# Nanobody design review: a plastocyanin/azurin family copper-binding protein

Target, a plastocyanin/azurin family copper-binding protein from Burkholderiaceae: MQGHMQTQTQSPNAAVIRNFMFMPMAMTVKAGSTVTWKNLDGEPHTVVNDAGMFRSAALDQNDTYQFRFDKPGIYKIFCGIHPNMKQTITVQ

Starting nanobody, numbered sequentially along the chain: QVQLQESGGGLVQPGGSLRLSCIASGRTSSIDAMGWFRQVPGKERTFVSGIEWESGTTYYVNSVKGRFTISRDRAKNTVYLQMNSLKPEDTAVYYCAALSLAEFEMYWGQGTQVTVSS

Co-folded model of the target and the binder:
């Protein structure tokens, strides 16, 4: 089962941050994919992995952050400034 | 650009039901998800429910799970929110939202008032 990957051709590997939320809150990408986050809030946010694999600088409005996911697994993402903002990325 | 128009709000007693609709027009082919947020005066807009446009996967904030159901009709570019067992704390302006990941944009409707009053 390819899961969510069938929808990637229209908007692959992208997320936005708006209203103190990561959107989509859950996504699946292929190993070797680069995900891009863009902050649409006026407030600053960060993109941080629970396991400490990556941490963006503070993203002001319209700033972006990218990370390449090479290893399959489940990656928990949060905002370091607003820790209740969470996202799950499944790499397969 | 995407334009969104909500409808279906109104005044209802606790325990009642309402069905919200939101029609998307314009460059709708780029929409990846649609959903609903709500706002109480003096507070920030908060997430209620969302649906992924292609897959139909749904998401809900915990306070509405089991009471609200989001659905979509892709042919009509319309998202719906069936709101059952309404409580006074559900009183808010409900905004339709559309997400375009290719454009890194969110689009908003003008909002529809839902009032749950005993």
């Amino acid at each position: 089962m390819q899961g969510h990957m069938q929808t990637q051709t229209q908007s692959p590997n992208a997320a936005v941050i708006r209203n103190f939320m990561f959107m989509p809150m859950a996504m699946t990408v292929k190993a070797g994919s680069t995900v891009t986050w863009k902050n649409l809030d006026g407030e600053p946010h960060t993109v941080v992995n629970d396991a400490g694999m990556f941490r963006s600088a503070a993203l002001d409005q319209n700033d972006t952050y990218q990370f390449r996911f090479d290893k399959p697994g489940i990656y928990k993402i949060f905002c370091g400034i607003h820790p209740n903002m969470k996202q799950t990325i499944t790499v397969q | 650009q995407v334009q969104l128009q909500e409808s279906g709000g109104g005044l209802v007693q606790p325990g009642g039901s309402l069905r919200l609709s939101c029609i998307a027009s314009g460059r709708t082919s780029s929409i990846d998800a649609m959903g609903w947020f709500r706002q109480v005066p003096g507070k920030e807009r908060t997430f209620v429910s969302g649906i992924e446009w292609e897959s139909g996967t749904t998401y809900y904030v915990n306070s509405v799970k089991g009471r609200f159901t989001i659905s979509r009709d892709r042919a009509k570019n319309t998202v719906y929110l069936q709101m059952n067992s309404l409580k006074p704390e559900d009183t808010a302006v409900y905004y339709c939202a559309a997400l375009s990941l290719a454009e890194f944009e969110m689009y908003w409707g003008q909002g529809t008032q839902v009032t749950v009053s005993s």

All structures and binding outcomes here were predicted by computer, not measured.

## Asp32→Glu + Glu52→Thr + Leu99→Ile + Phe104→Arg

With these replacements, predicted affinity dropped sharply against the starting design, which remained the reference (the best design so far). The variant had no reliable pose. In the reference, CDR3's Phe104 lay against target strand residues Ala14, Val16, Thr36 and Lys38, and Leu99 against target Val16 and Met23. Arginine probably suited that largely nonpolar surface poorly, especially beside a lysine, though no replacement was isolated.

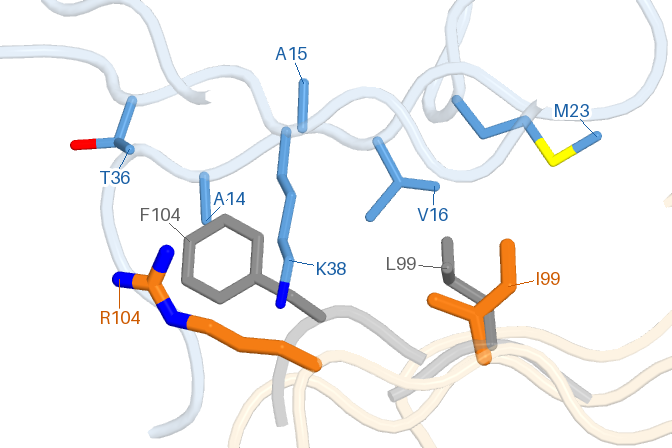
Phe104→Arg and Leu99→Ile overlaid on the reference pose near target Val16, Met23 and Lys38, with old side chains gray, new ones orange and target residues blue. Only one of the repeated predictions is pictured each time, with dashes for its possible hydrogen bonds; a bond that most other predictions lack is treated as absent in the text.

## Ser55→Pro + Tyr59→Phe + Phe104→Leu + Met106→Arg

This combination was a large predicted setback, with no dependable pose. CDR2's Ser55 had made no consistent contact, while Tyr59 had rested on target Met25. In CDR3, leucine removed the ring at 104, and arginine put a positive charge where Met106 had met target Arg18 and Met23, plausibly causing repulsion.

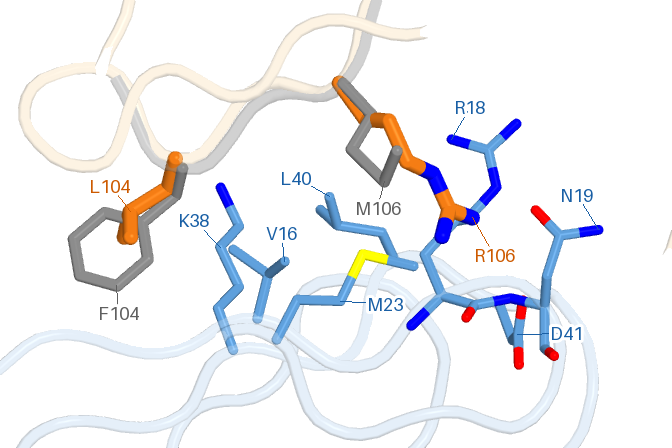
Phe104→Leu and Met106→Arg overlaid on the reference pose near target Val16, Arg18 and Met23.

## Ser29→Asp + Asp32→Asn + Glu52→Met + Glu54→Ile

For this binder, these replacements helped predicted binding and gave a new reference. In CDR2, Glu52 had only grazed target His4 and Ala26, and Glu54 had lacked a stable partner. Met52 now packed against target Pro24, and Ile54 against target Gln8. In CDR1, position 29 stayed unengaged and Asn32 brushed target Ser11 and Pro12. Trading two carboxylates for nonpolar packing seemed the likeliest benefit.

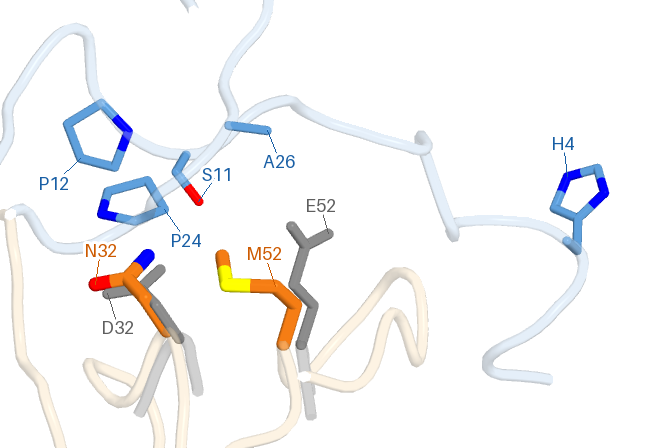
Glu52→Met and Asp32→Asn near target Ser11, Pro12 and Pro24.

## Ile54→His + Leu101→Ser

The binder took these two replacements, and its predicted affinity fell steeply. CDR3's Leu101 had covered target Pro12, Ala14, Ala15 and Pro24, a nonpolar patch that small, polar serine would probably leave exposed. Histidine also replaced the isoleucine lying on target Gln8. Without a credible pose, neither effect could be traced.

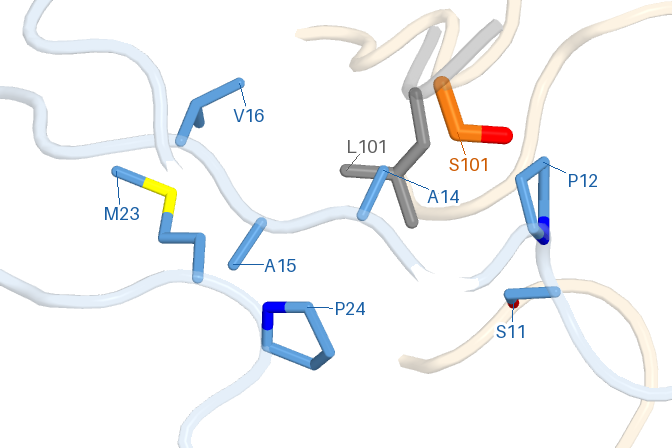
Leu101→Ser overlaid on the reference pose near target Pro12, Ala14, Ala15 and Pro24.

## Leu101→Phe + Phe104→Val

Where this pair was introduced, predicted affinity plunged and the pose became uncertain. Both positions stayed hydrophobic, so shape may have mattered: phenylalanine could crowd the target's proline and alanine patch, while valine might not reach from target Ala14 across to Lys38.

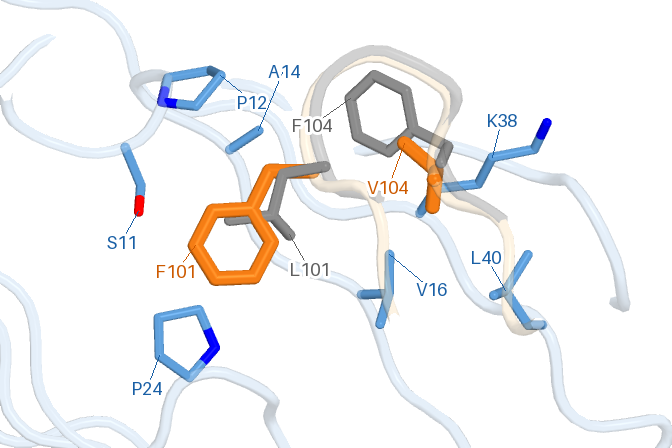
Leu101→Phe and Phe104→Val overlaid on the reference pose near target Pro12, Ala14 and Lys38.

## Asn32→Gln + Leu101→Ile + Phe104→Leu

The prediction for this set was a major setback, again without a trustworthy pose. Glutamine lengthened a side chain that had only skimmed the target. Isoleucine moved the branch point at 101, and leucine shrank 104, suggesting that even conservative replacements could spoil the fit around target Ala14.

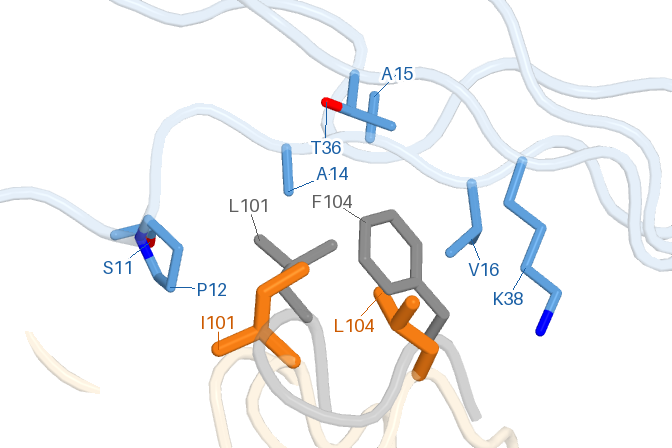
Phe104→Leu and Leu101→Ile overlaid on the reference pose near target Ala14, Ala15 and Val16.

## Tyr59→Phe + Leu101→Tyr

These replacements greatly hindered predicted binding and left no convincing pose. Position 59 kept the ring that had lain on target Met25, losing only a hydroxyl. Tyrosine at 101 was the larger change, and may have been too bulky for the space between target Pro12 and Pro24.

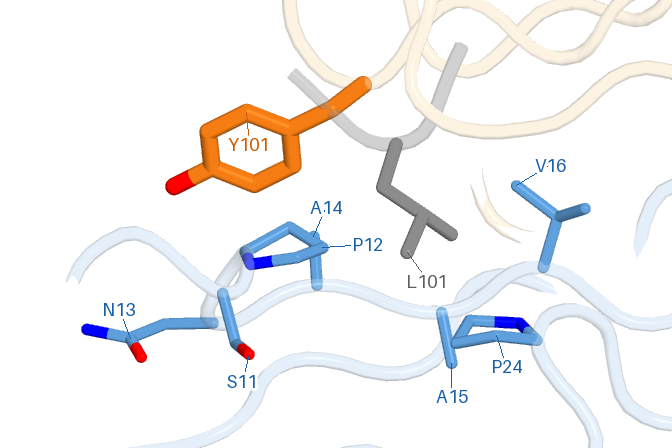
Leu101→Tyr near target Pro12, Ala14 and Pro24.

## Leu99→Ile + Glu105→Thr

Modified at these CDR3 positions, the binder lost predicted affinity. Ile99 kept leucine's packing on target Met23 but lost that on Val16. Thr105 only glanced off target Val16 and Leu40, much as glutamate had off Leu40. Isoleucine branches closer to the backbone, which may have limited its reach.

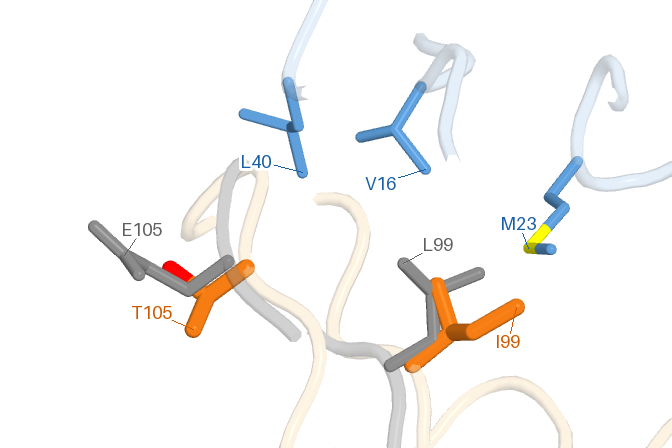
Leu99→Ile and Glu105→Thr near target Val16, Met23 and Leu40.

## Met52→Leu + Ala102→Leu + Phe104→Asp + Glu105→Tyr

With these four in place, predicted affinity sank a long way, and no pose was reliable. Met52 had packed on target Pro24, while Ala102 and Glu105 had been marginal contacts. Aspartate at 104 was the main suspect, since pairing with target Lys38 would hardly repay the loss of a ring over Ala14 and Val16.

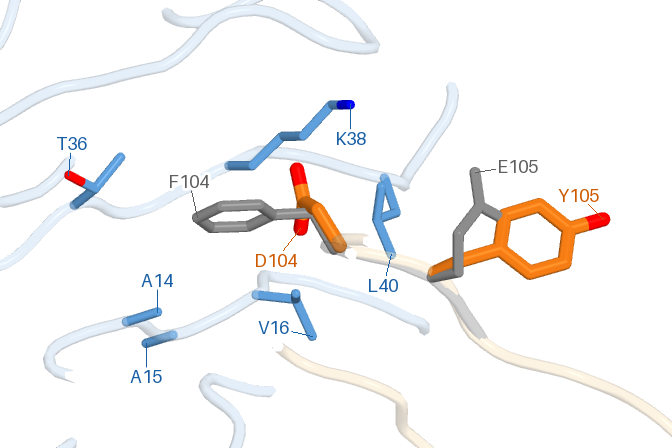
Phe104→Asp and Glu105→Tyr overlaid on the reference pose near target Val16, Lys38 and Leu40.

## Trp53→Ile + Ala102→Trp

This pair was a predicted improvement and became the reference. CDR3's Ala102 had scarcely reached target Pro12, whereas tryptophan packed against it, a common pairing of aromatic and proline rings. CDR2's position 53 had no lasting contact before or after, but neighboring Ile54 gained packing on target Thr9. Either replacement could have contributed.

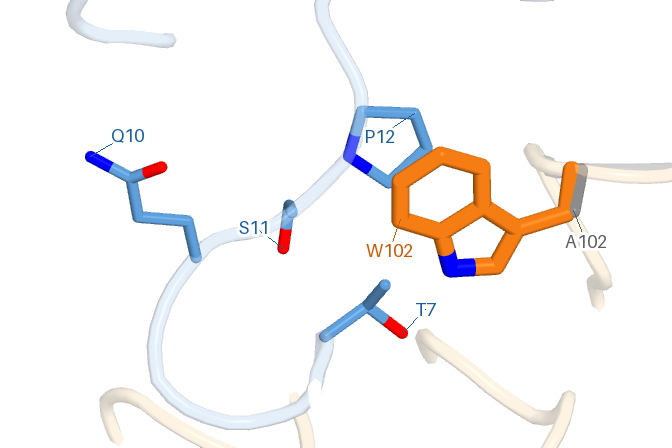
Ala102→Trp near target Gln10, Ser11 and Pro12.

## Ile54→Lys + Tyr59→Ser + Phe104→Leu

For this binder, the trio badly hurt predicted binding, and the pose became doubtful. It altered three packing residues at once: Ile54 on target Thr9, Tyr59 on target Met25 and Phe104 on the target's strands. Losing two rings and adding a charge probably left too little nonpolar contact.

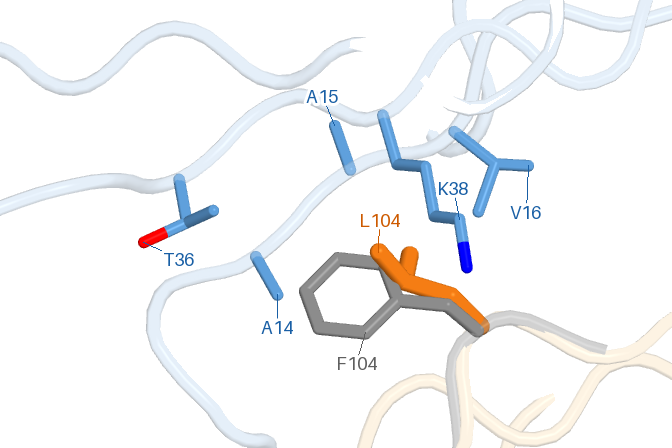
Phe104→Leu overlaid on the reference pose near target Ala14, Val16, Thr36 and Lys38.

## Thr28→Asn + Asp29→Phe + Ile53→Leu + Phe104→Glu

These replacements lowered predicted affinity severely and gave no dependable pose. Of the four original residues, only Phe104 had consistently touched the target. That pointed to glutamate as the likely cause, and again suggested that an acid near target Lys38 could not substitute for aromatic packing.

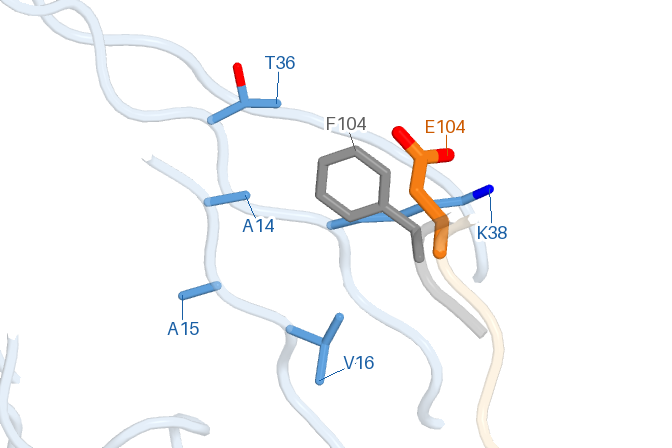
Phe104→Glu overlaid on the reference pose near target Ala14, Val16, Thr36 and Lys38.

## Ser100→Asp

Where Ser100→Asp was made, predicted affinity climbed, and the variant became the reference. Neither side chain at this CDR3 position held a target contact, so the contacts did not explain the gain.

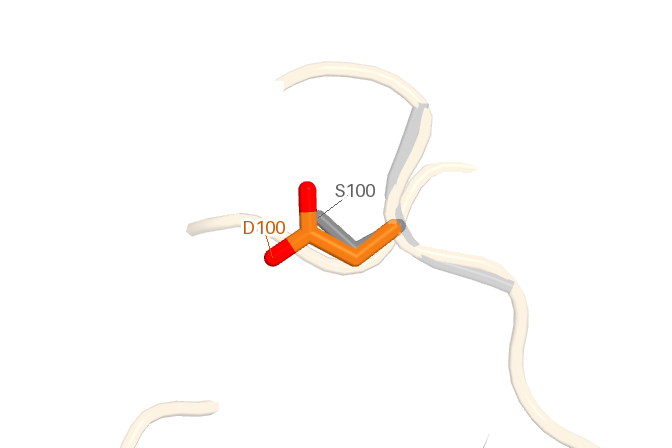
Ser100→Asp, with no target residue close enough to draw.

## Asp29→Ser + Met52→Leu + Tyr59→Phe

The predicted result was an improvement, and all three replacements were carried forward. Restored Ser29 lightly touched the target's N-terminal segment, where aspartate had found no partner. Leu52 kept the packing on target Pro24, Phe59 extended from target Met25 to Ala26, and framework Phe37 gained packing on target Met21. Better nonpolar fit was a plausible cause. Leu52 and Phe59 had both appeared in much weaker variants, so their companions there were probably responsible.

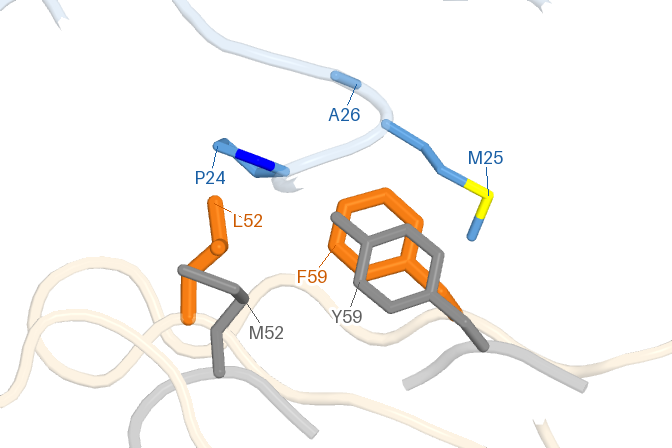
Tyr59→Phe and Met52→Leu near target Pro24, Met25 and Ala26.

## Trp102→Val

This single replacement strongly hindered predicted binding. Trp102 had by now spanned target Gln10, Ser11 and Pro12, whereas valine kept no stable contact. The binder also lost hydrogen bonds from the Ile31 backbone to target Gln8 and from Asn32 to target Ser11, along with Met34's packing on target Met5. Asn32 gained only packing on target Pro12. The large indole apparently helped hold the target's N-terminal segment against CDR1.

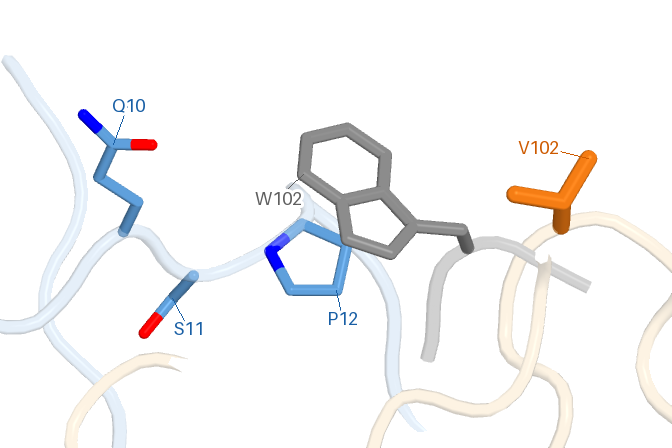
Trp102→Val near target Gln10, Ser11 and Pro12.

## Leu101→Lys + Trp102→Arg

With both replacements, the binder's predicted affinity fell drastically and no credible pose remained. Leu101 and Trp102 had together covered an uncharged target stretch, Gln10 to Pro12 plus Ala14 and Ala15. Two positive side chains would presumably find no acidic partner there to offset burial.

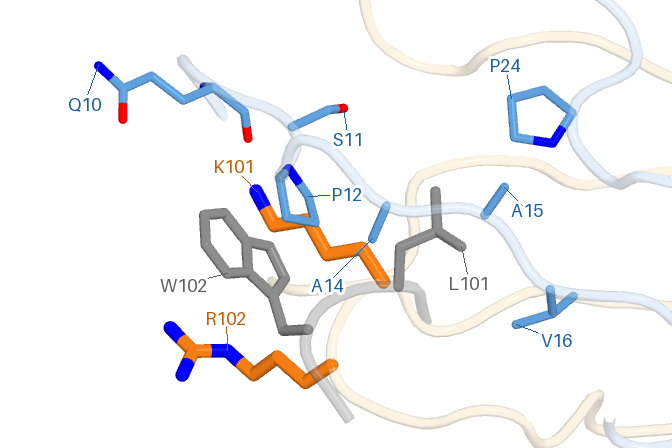
Leu101→Lys and Trp102→Arg overlaid on the reference pose near target Gln10, Pro12 and Ala14.

## Ser30→Thr + Leu99→Ile

Where these were made, predicted affinity dropped steeply, leaving the pose unresolved. CDR1's Ser30 had only brushed target Gln8, while Leu99 had bridged target Val16 and Met23. Isoleucine may again have fitted poorly, but the contacts did not explain the size of the loss.

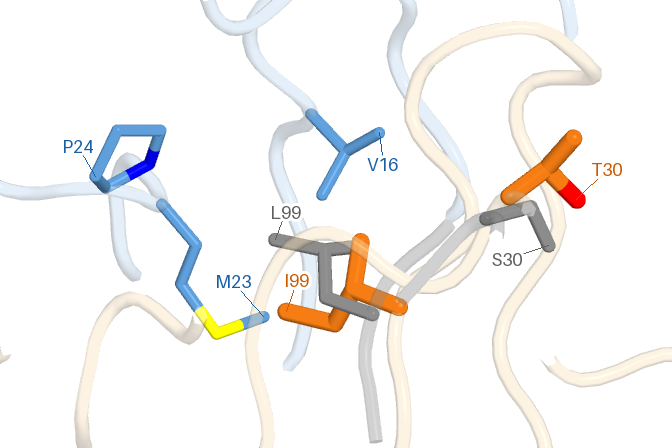
Leu99→Ile and Ser30→Thr, shown with target Val16, Met23 and Pro24.

## The final design and the target's preferences

The best design carried Asp32→Asn + Glu52→Leu + Trp53→Ile + Glu54→Ile + Tyr59→Phe + Ser100→Asp + Ala102→Trp. Its predicted binding far exceeded the starting design's, and its interface was confidently modelled.

Final sequence: QVQLQESGGGLVQPGGSLRLSCIASGRTSSINAMGWFRQVPGKERTFVSGILIISGTTFYVNSVKGRFTISRDRAKNTVYLQMNSLKPEDTAVYYCAALDLWEFEMYWGQGTQVTVSS

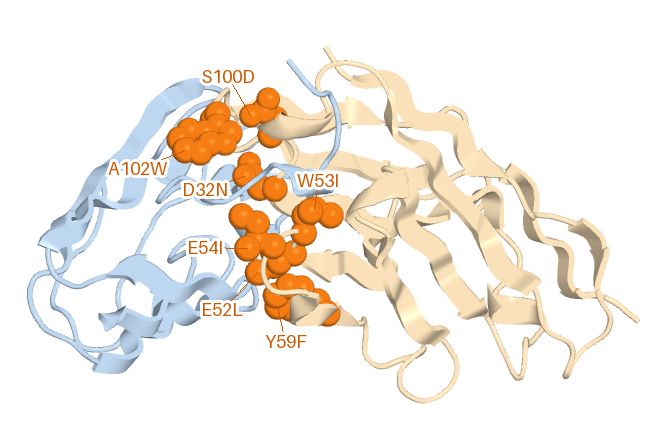
The final complex, with the target pale blue, the binder pale orange and side chains differing from the start as orange spheres.

The predictions favored a closely fitted, nonpolar CDR3: Leu99 on target Val16 and Met23, Leu101 on target Pro12, Ala14 and Ala15, a large aromatic at 102 over target Gln10 to Pro12, and Phe104 across target Ala14, Val16, Thr36 and Lys38. Met106, beside target Arg18, and framework Phe37 and Phe47, on target Met21, continued this surface.

Around that core, they favored aliphatic side chains at binder positions 52 to 54, facing target Pro24, Met5 and Gln8 to Gln10, and a ring at 59 over target Met25. CDR1 and framework Arg74 and Asn77 supplied hydrogen bonds to the target's N-terminal segment. Aspartate was preferred to serine at binder position 100, for reasons unknown.

The changes to avoid were shrinking Trp102, placing charges on the packing positions, and replacing Leu99, Leu101 or Phe104, even conservatively. Those three were never changed alone, but every variant that altered one was predicted to bind less well.